# Minibinder variants against a DUF4258 domain-containing protein

The target is a DUF4258 domain-containing protein from Oceanospirillales.

Target sequence: MAIELPKFKAHEVRAEIKRIADSSTHFVEFLDHALDRMEQRGVTTRQVLRVLRDGDQEGNAEWCTDKERGWRCRLSRITAGEKITVIAKLVERKNSTCLVVTTWEG

Starting binder sequence: NEVFTEEEVRGILNLPDQEASRAIHRFIRYSIRLLIEFGVEASEPFKEFVRAVKDSEPAENRRILREFMEKHGEEFMRVLRELRRRQ

A model of the two together, with the target as the first chain:
């Protein structure tokens, strides 16, 4: 079977993303689209990491098989009146990895 | 270019701030993907370098890379070359 069972359940995803961002920051990977959006919108990796660490989950984590299989998670945080939203994807490589898929303000 | 030889990494130091920052993040991504592929744990200096880059402003990324390359660059690039050879 080309699809493997997820290592994490949906309710466990938020905590794992936080753990990676806090303790294994080298496993937070910024995809090219995210880097493009960050440059265009003036969002820094520091701000994104803050969202991954301390942000609130909006909606439920969704299991996605698009490209690299993993849990897609929408996180946001308001700092100084500005809301930063991050789309993260928890993927199960040899080491659990948090992909930053895109980000925006608002 | 996704290939990051030692010469290419040193070339990043000559780019404007935003281009350097972008290339540094790509270098980090490439390095981590390769380490994961072969089950090689990232060294403490490399983890510190990556965290420093991610916790800084883009304008500081070049300086952080320069310091890492001066202190650890030869050894780190040797590891990456060996892993690339195995692919």
């Amino acid at each position: 079977m080309a699809i493997e069972l997820p290592k994490f359940k949906a309710h466990e995803v938020r905590a794992e993303i936080k753990r990676i961002a806090d303790s294994s920051t080298h496993f937070v990977e910024f995809l090219d689209h995210a880097l493009d959006r960050m440059e265009q919108r003036g969002v820094t990796t520091r701000q994104v990491l803050r969202v991954l660490r301390d942000g609130d989950q909006e909606g439920n984590a969704e299991w996605c098989t698009d490209k690299e299989r993993g849990w897609r998670c929408r996180l946001s945080r308001i700092t100084a009146g500005e809301k930063i939203t991050v789309i993260a994807k928890l993927v199960e490589r040899k080491n659990s990895t948090c992909l930053v898929v895109t980000t925006w303000e608002g | 270019n996704e290939v990051f030889t030692e010469e290419e990494v040193r070339g990043i130091l000559n780019l404007p701030d935003q281009e350097a920052s972008r290339a540094i993040h790509r270098f980090i991504r490439y390095s981590i993907r390769l380490l994961i592929e072969f089950g090689v744990e990232a060294s403490e200096p490399f983890k510190e370098f990556v965290r420093a880059v991610k916790d800084s402003e883009p304008a500081e990324n070049r300086r952080i890379l320069r310091e890492f390359m001066e202190k650890h660059g030869e050894e780190f690039m040797r590891v990456l070359r060996e892993l690339r050879r195995r692919q």

All structures and outcomes here come from computed predictions of the interface, not from measurements of binding.

## Helices 2 and 3 and the target's charged surface

The first candidate has arginine in place of His25 and asparagine in place of Asp55, and predicted affinity falls far below that of its parent, the starting binder. In the parent, His25 rests against target Leu35 and Thr45, while Asp55 forms a salt bridge with target Arg53. The candidate cannot be placed reliably on the target. Arginine may fit the uncharged patch poorly, and neutral asparagine cannot form the bridge.

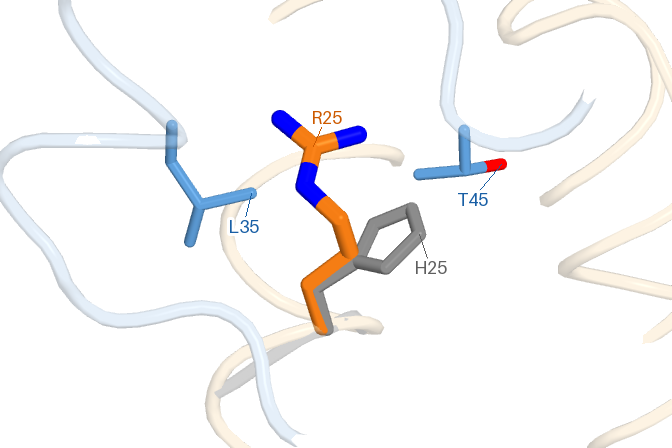
Arginine (orange) in place of binder His25 (gray), overlaid on the parent's pose, with target Leu35 and Thr45 in blue. Throughout, dashed lines are the polar contacts of just the one model drawn; the discussion ignores those that don't recur across predictions.

With glutamine in place of Arg33 and histidine in place of Arg51, the modelled interaction gets much weaker. Position 33 trades its salt bridge and packing with target Glu29 for a hydrogen bond. Binder Arg51 hydrogen-bonds to target Thr25 and the Asp22 backbone, whereas the shorter histidine only grazes Thr25 and Arg53. These losses probably outweigh any relief of repulsion from target Arg93 and Arg53.

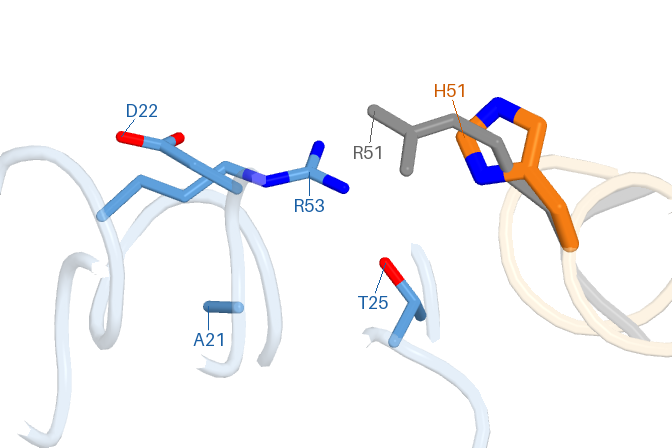
Histidine in place of binder Arg51, near target Asp22, Thr25 and Arg53.

## Around target His26 and Phe27

Alanine in place of Ile36, together with phenylalanine in place of Lys47, is predicted to impair binding severely. The parent's Ile36 lies against target Phe27, Arg93 and Lys94, and its Lys47 against target His26. No dependable complex emerges, so the smaller side chain at 36 and the rigid ring at 47 both remain suspects.

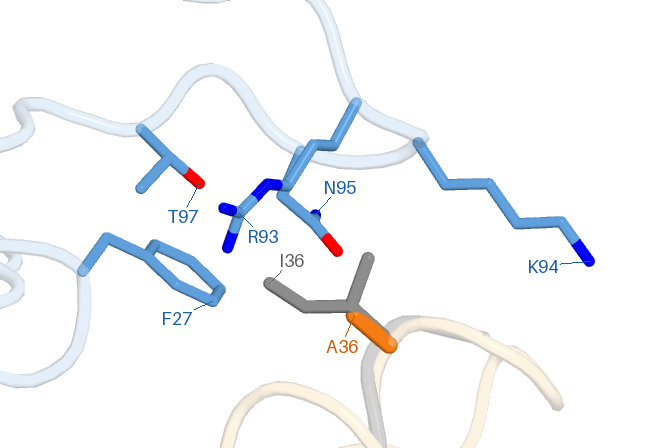
Alanine in place of binder Ile36, overlaid on the parent's pose beside target Phe27, Arg93 and Lys94.

The next candidate carries glutamate in place of Lys47, glutamine in place of Lys54, valine in place of Pro58 and phenylalanine in place of Met77. Predicted affinity drops sharply, and the binder's position becomes uncertain. The parent's Lys54 contacts target Thr25 and Phe30 and hydrogen-bonds to the backbone at Thr25 and Val28, while its Pro58 and Met77 have little or no contact. Losing the lysines is a plausible cause, though effects on the binder's fold are possible too.

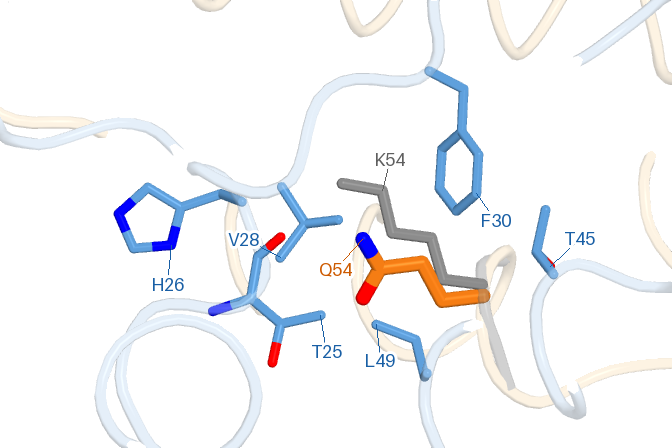
Glutamine in place of binder Lys54, overlaid on the parent's pose among target Thr25, Val28 and Phe30.

Alanine in place of Val50, on its own, makes the modelled interaction far weaker. Valine sits against target His26, and trimming it may remove support that this parent needs, but there is no trustworthy bound structure to confirm that.

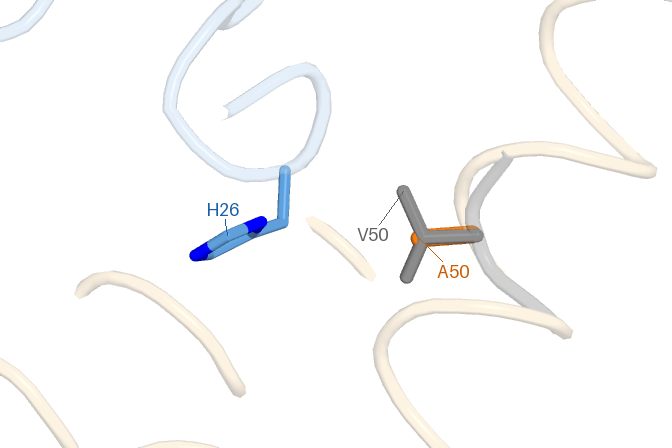
Alanine in place of binder Val50, overlaid on the parent's pose beside target His26.

Combining alanine in place of Ile36 with glutamate in place of Asp55 is predicted to improve binding, and this candidate becomes the parent. Binder Glu55 keeps the salt bridge to target Arg53, perhaps with better geometry from its longer reach. Yet Ala36 only brushes target Lys94, and binder Arg33 loses its packing against target Glu29, so the contacts do not readily explain the gain.

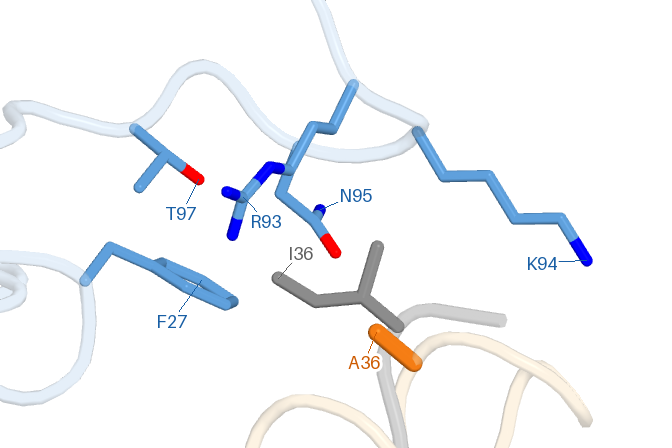
Alanine in place of binder Ile36, with target Phe27, Arg93 and Lys94.

Predicted affinity falls steeply with histidine in place of Lys47. Both side chains contact target His26, but binder Arg51 loses its hydrogen bond to the backbone of target Asp22. The ring may shift how helix 3 sits on the target.

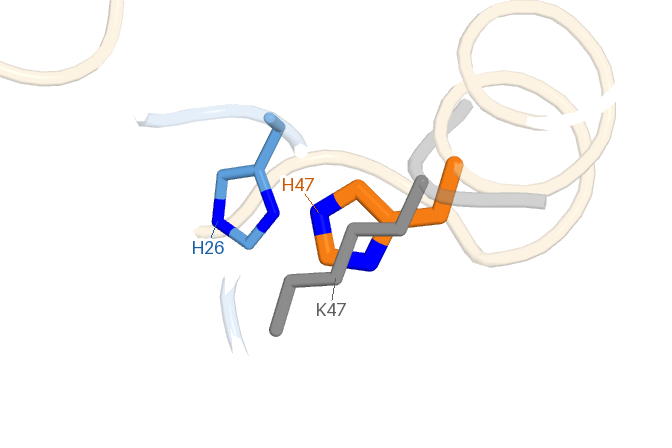
Histidine in place of binder Lys47, next to target His26.

## Helix 2 along target Asp32, Leu35 and Asp36

This candidate brings asparagine in place of Gln18, aspartate in place of Arg22, valine in place of His25 and glutamate in place of Ser56. The modelled interaction weakens greatly, leaving no clear binding arrangement. The parent's Gln18 and Ser56 are peripheral, but its Arg22 pairs with target Asp36, which aspartate would be expected to repel. Valine may also cover target Leu35 and Thr45 less well than histidine.

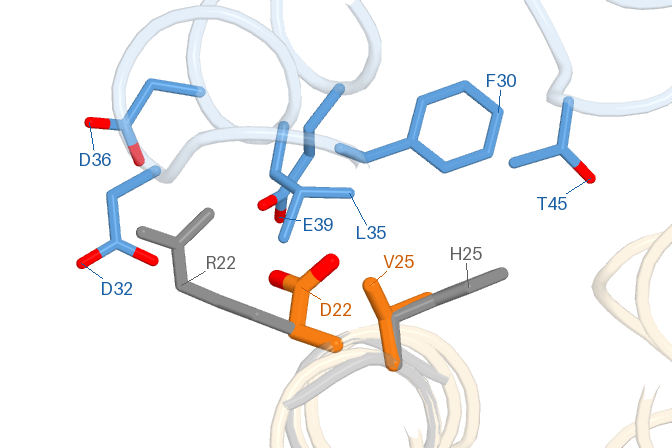
Aspartate in place of binder Arg22 and valine in place of His25, overlaid on the parent's pose near target Leu35, Asp36 and Thr45.

Leucine in place of Arg22, asparagine in place of Arg26, tyrosine in place of Arg29 and glutamine in place of Ile32 together cause a large fall in predicted affinity. The complex is unresolved, but the mutations remove the charges that pair with target Asp36 and Asp32. They also put a polar amide where isoleucine meets target His26 and Phe27. Either change could be costly.

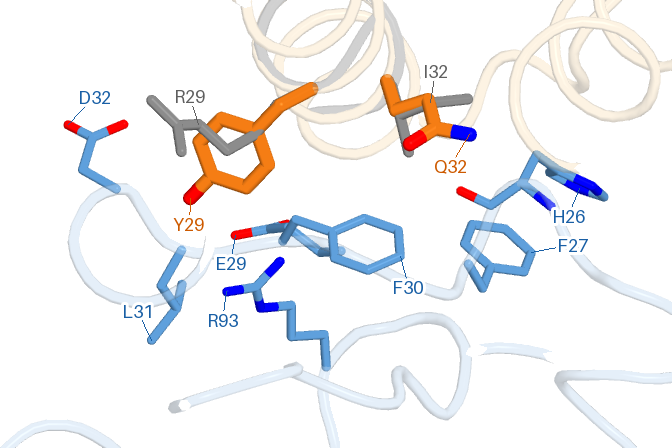
Tyrosine in place of binder Arg29 and glutamine in place of Ile32, overlaid on the parent's pose with target His26, Phe27, Glu29 and Asp32.

Serine in place of His25 is predicted to impair binding heavily. Serine still reaches target Leu35 but loses Thr45. As a lone mutation, it suggests that this position needs enough bulk to span both.

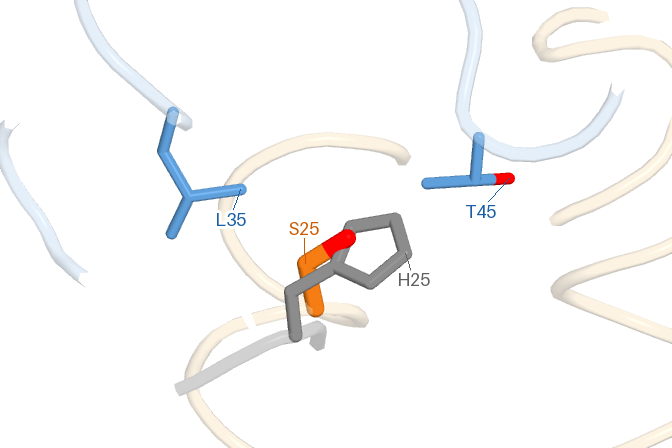
Serine in place of binder His25, with target Leu35 and Thr45.

## Helix 3, its adjoining loop and neighboring helix 2

When the current parent receives alanine in place of Val50, the modelled interaction gets stronger, and the mutation is carried forward. Ala50 still touches target His26, binder Arg51 gains packing against target Thr25, and binder Lys54 gains a hydrogen bond to the target's His26 backbone. The same mutation is strongly unfavorable in the starting binder, so a smaller side chain may let helix 3 settle closer only when Ala36, Glu55 or both are present.

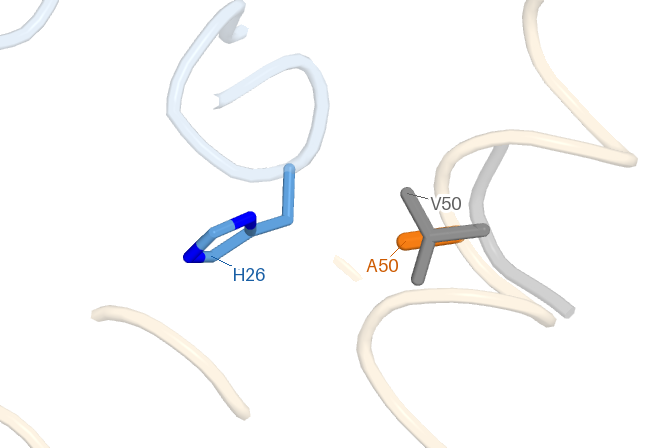
Alanine in place of binder Val50, beside target His26.

With arginine in place of His25, aspartate in place of Glu55, alanine in place of Ser56 and serine in place of Glu57, predicted affinity plunges. The model offers no reliable placement. Serine cannot keep the salt bridge from binder Glu57 to target Arg46, aspartate shortens the reach toward target Arg53, and arginine may again fit poorly at 25. Their effects cannot be separated.

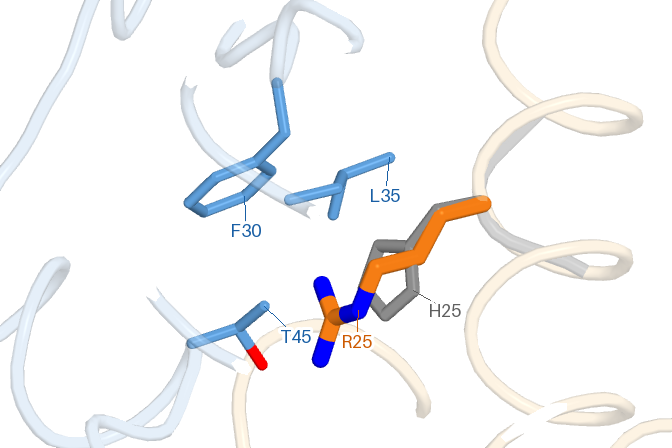
Arginine in place of binder His25, overlaid on the parent's pose near target Phe30, Leu35 and Thr45.

Another candidate has serine in place of Ile32, threonine in place of Lys47, serine in place of Ala50 and proline in place of Val53. Its modelled interaction is much weaker, with no settled orientation. Binder positions 32, 47 and 50 all meet target His26 in the parent, and small polar groups may enclose that ring poorly. Proline could also distort helix 3.

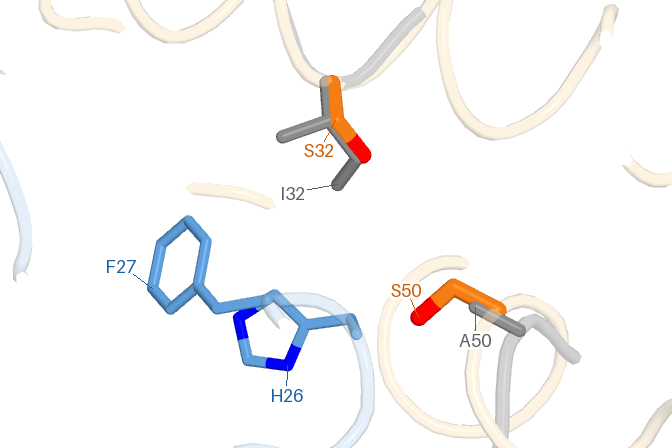
Serine in place of both binder Ile32 and Ala50, overlaid on the parent's pose with target His26 and Phe27.

Glutamate in place of Arg26, isoleucine in place of Arg33, lysine in place of Arg51 and serine in place of Glu55 are jointly predicted to impair binding greatly. The new contacts are uncertain, but the parent's salt bridges to target Asp32, Glu29 and Arg53 all lose their binder partners, a likely cause. Lysine also offers fewer hydrogen-bonding options than arginine at 51.

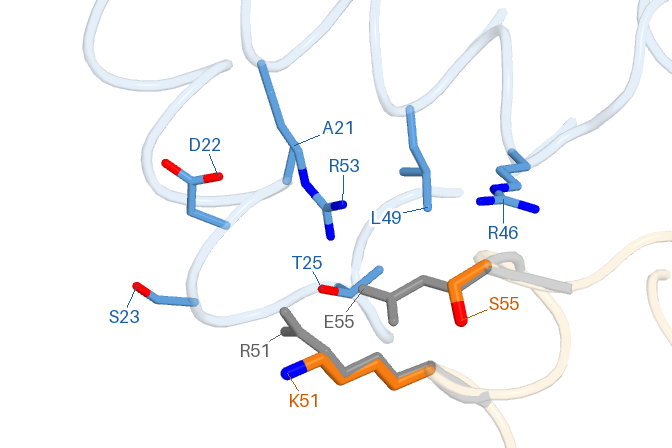
Lysine in place of binder Arg51 and serine in place of Glu55, overlaid on the parent's pose near target Asp22, Thr25 and Arg53.

Tyrosine in place of Lys47 sends predicted affinity far down, and no convincing complex forms. Together with the histidine and phenylalanine candidates, this suggests that the space beside target His26 suits a flexible, positive chain better than a ring.

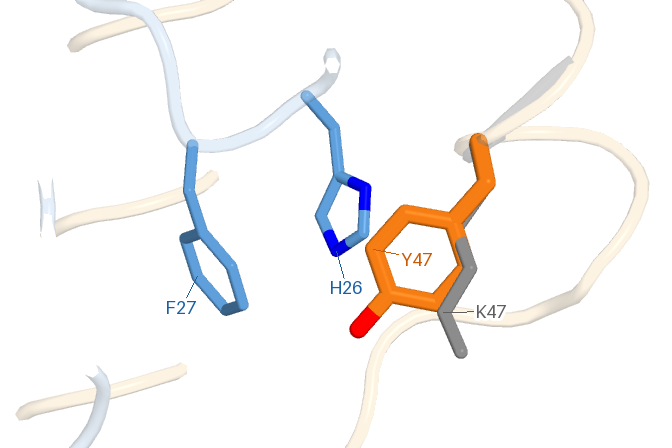
Tyrosine in place of binder Lys47, overlaid on the parent's pose beside target His26 and Phe27.

With valine in place of Ile32, isoleucine in place of Ala36, methionine in place of Lys54 and aspartate in place of Glu57, predicted affinity rises, and all four mutations are kept. Val32 retains contact with target His26 and Phe27, and Asp57 retains the bridge to target Arg46. Ile36 spreads across target Phe27, Arg93, Lys94 and Asn95. Met54 gives up lysine's side-chain hydrogen bonds but nestles among target Thr25, Val28, Phe30 and Leu49, its backbone still bonded to Thr45 and Arg46. Broader nonpolar packing at 36 and 54 may explain the gain, though no mutation is isolated.

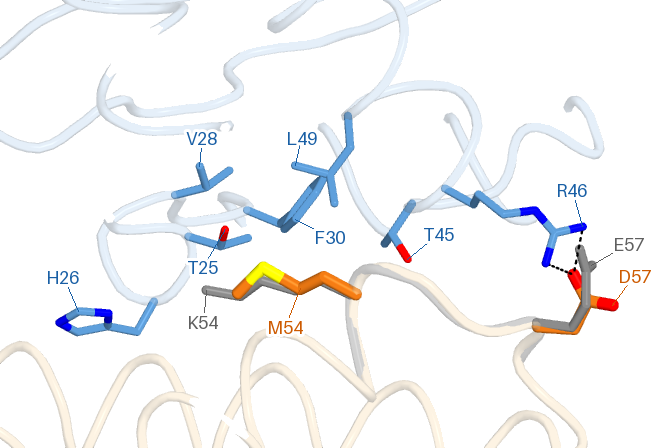
Methionine in place of binder Lys54 and aspartate in place of Glu57, with target Val28, Phe30, Arg46 and Leu49.

## The whole interface

This last candidate ranks best, with predicted binding far stronger than the starting binder's. It differs from the start by Val32, Ala50, Met54, Glu55 and Asp57.

Final binder sequence: NEVFTEEEVRGILNLPDQEASRAIHRFIRYSVRLLIEFGVEASEPFKEFARAVMESDPAENRRILREFMEKHGEEFMRVLRELRRRQ

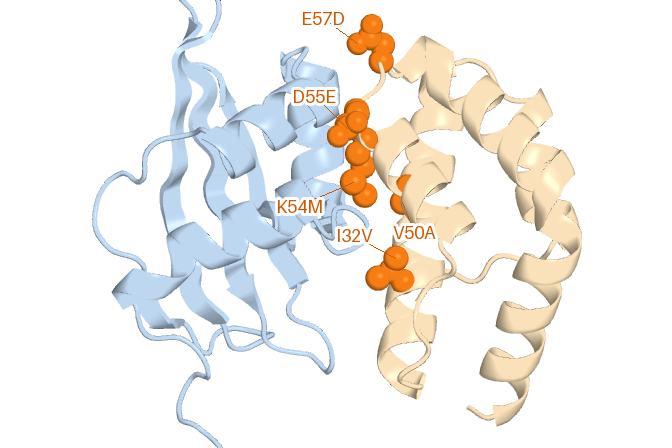
The final complex, with the target in pale blue, the binder in pale orange and side chains that differ from the start as orange spheres.

The predictions favor close packing supported by complementary charges. On binder helix 2, that means arginines at 22, 26, 29 and 33 facing target Asp36, Asp32 and Glu29, and histidine at 25 spanning target Leu35 and Thr45. Branched nonpolar residues at 32 and 36 cover target Phe27 in the best design, although alanine at 36 is tolerated alongside Glu55.

On helix 3 and its loop, they favor lysine at 47, a hydrogen-bonding arginine at 51, and acidic residues at 55 and 57 opposite target Arg53 and Arg46. Methionine at 54 appears to suit the target's Val28, Phe30 and Leu49 patch. Position 50 takes a small nonpolar residue whose preferred size depends on the rest of the binder. The predictions argue against rings at 47, serine at 25, and combinations that replace His25, strip away salt bridges or surround target His26 with small polar side chains.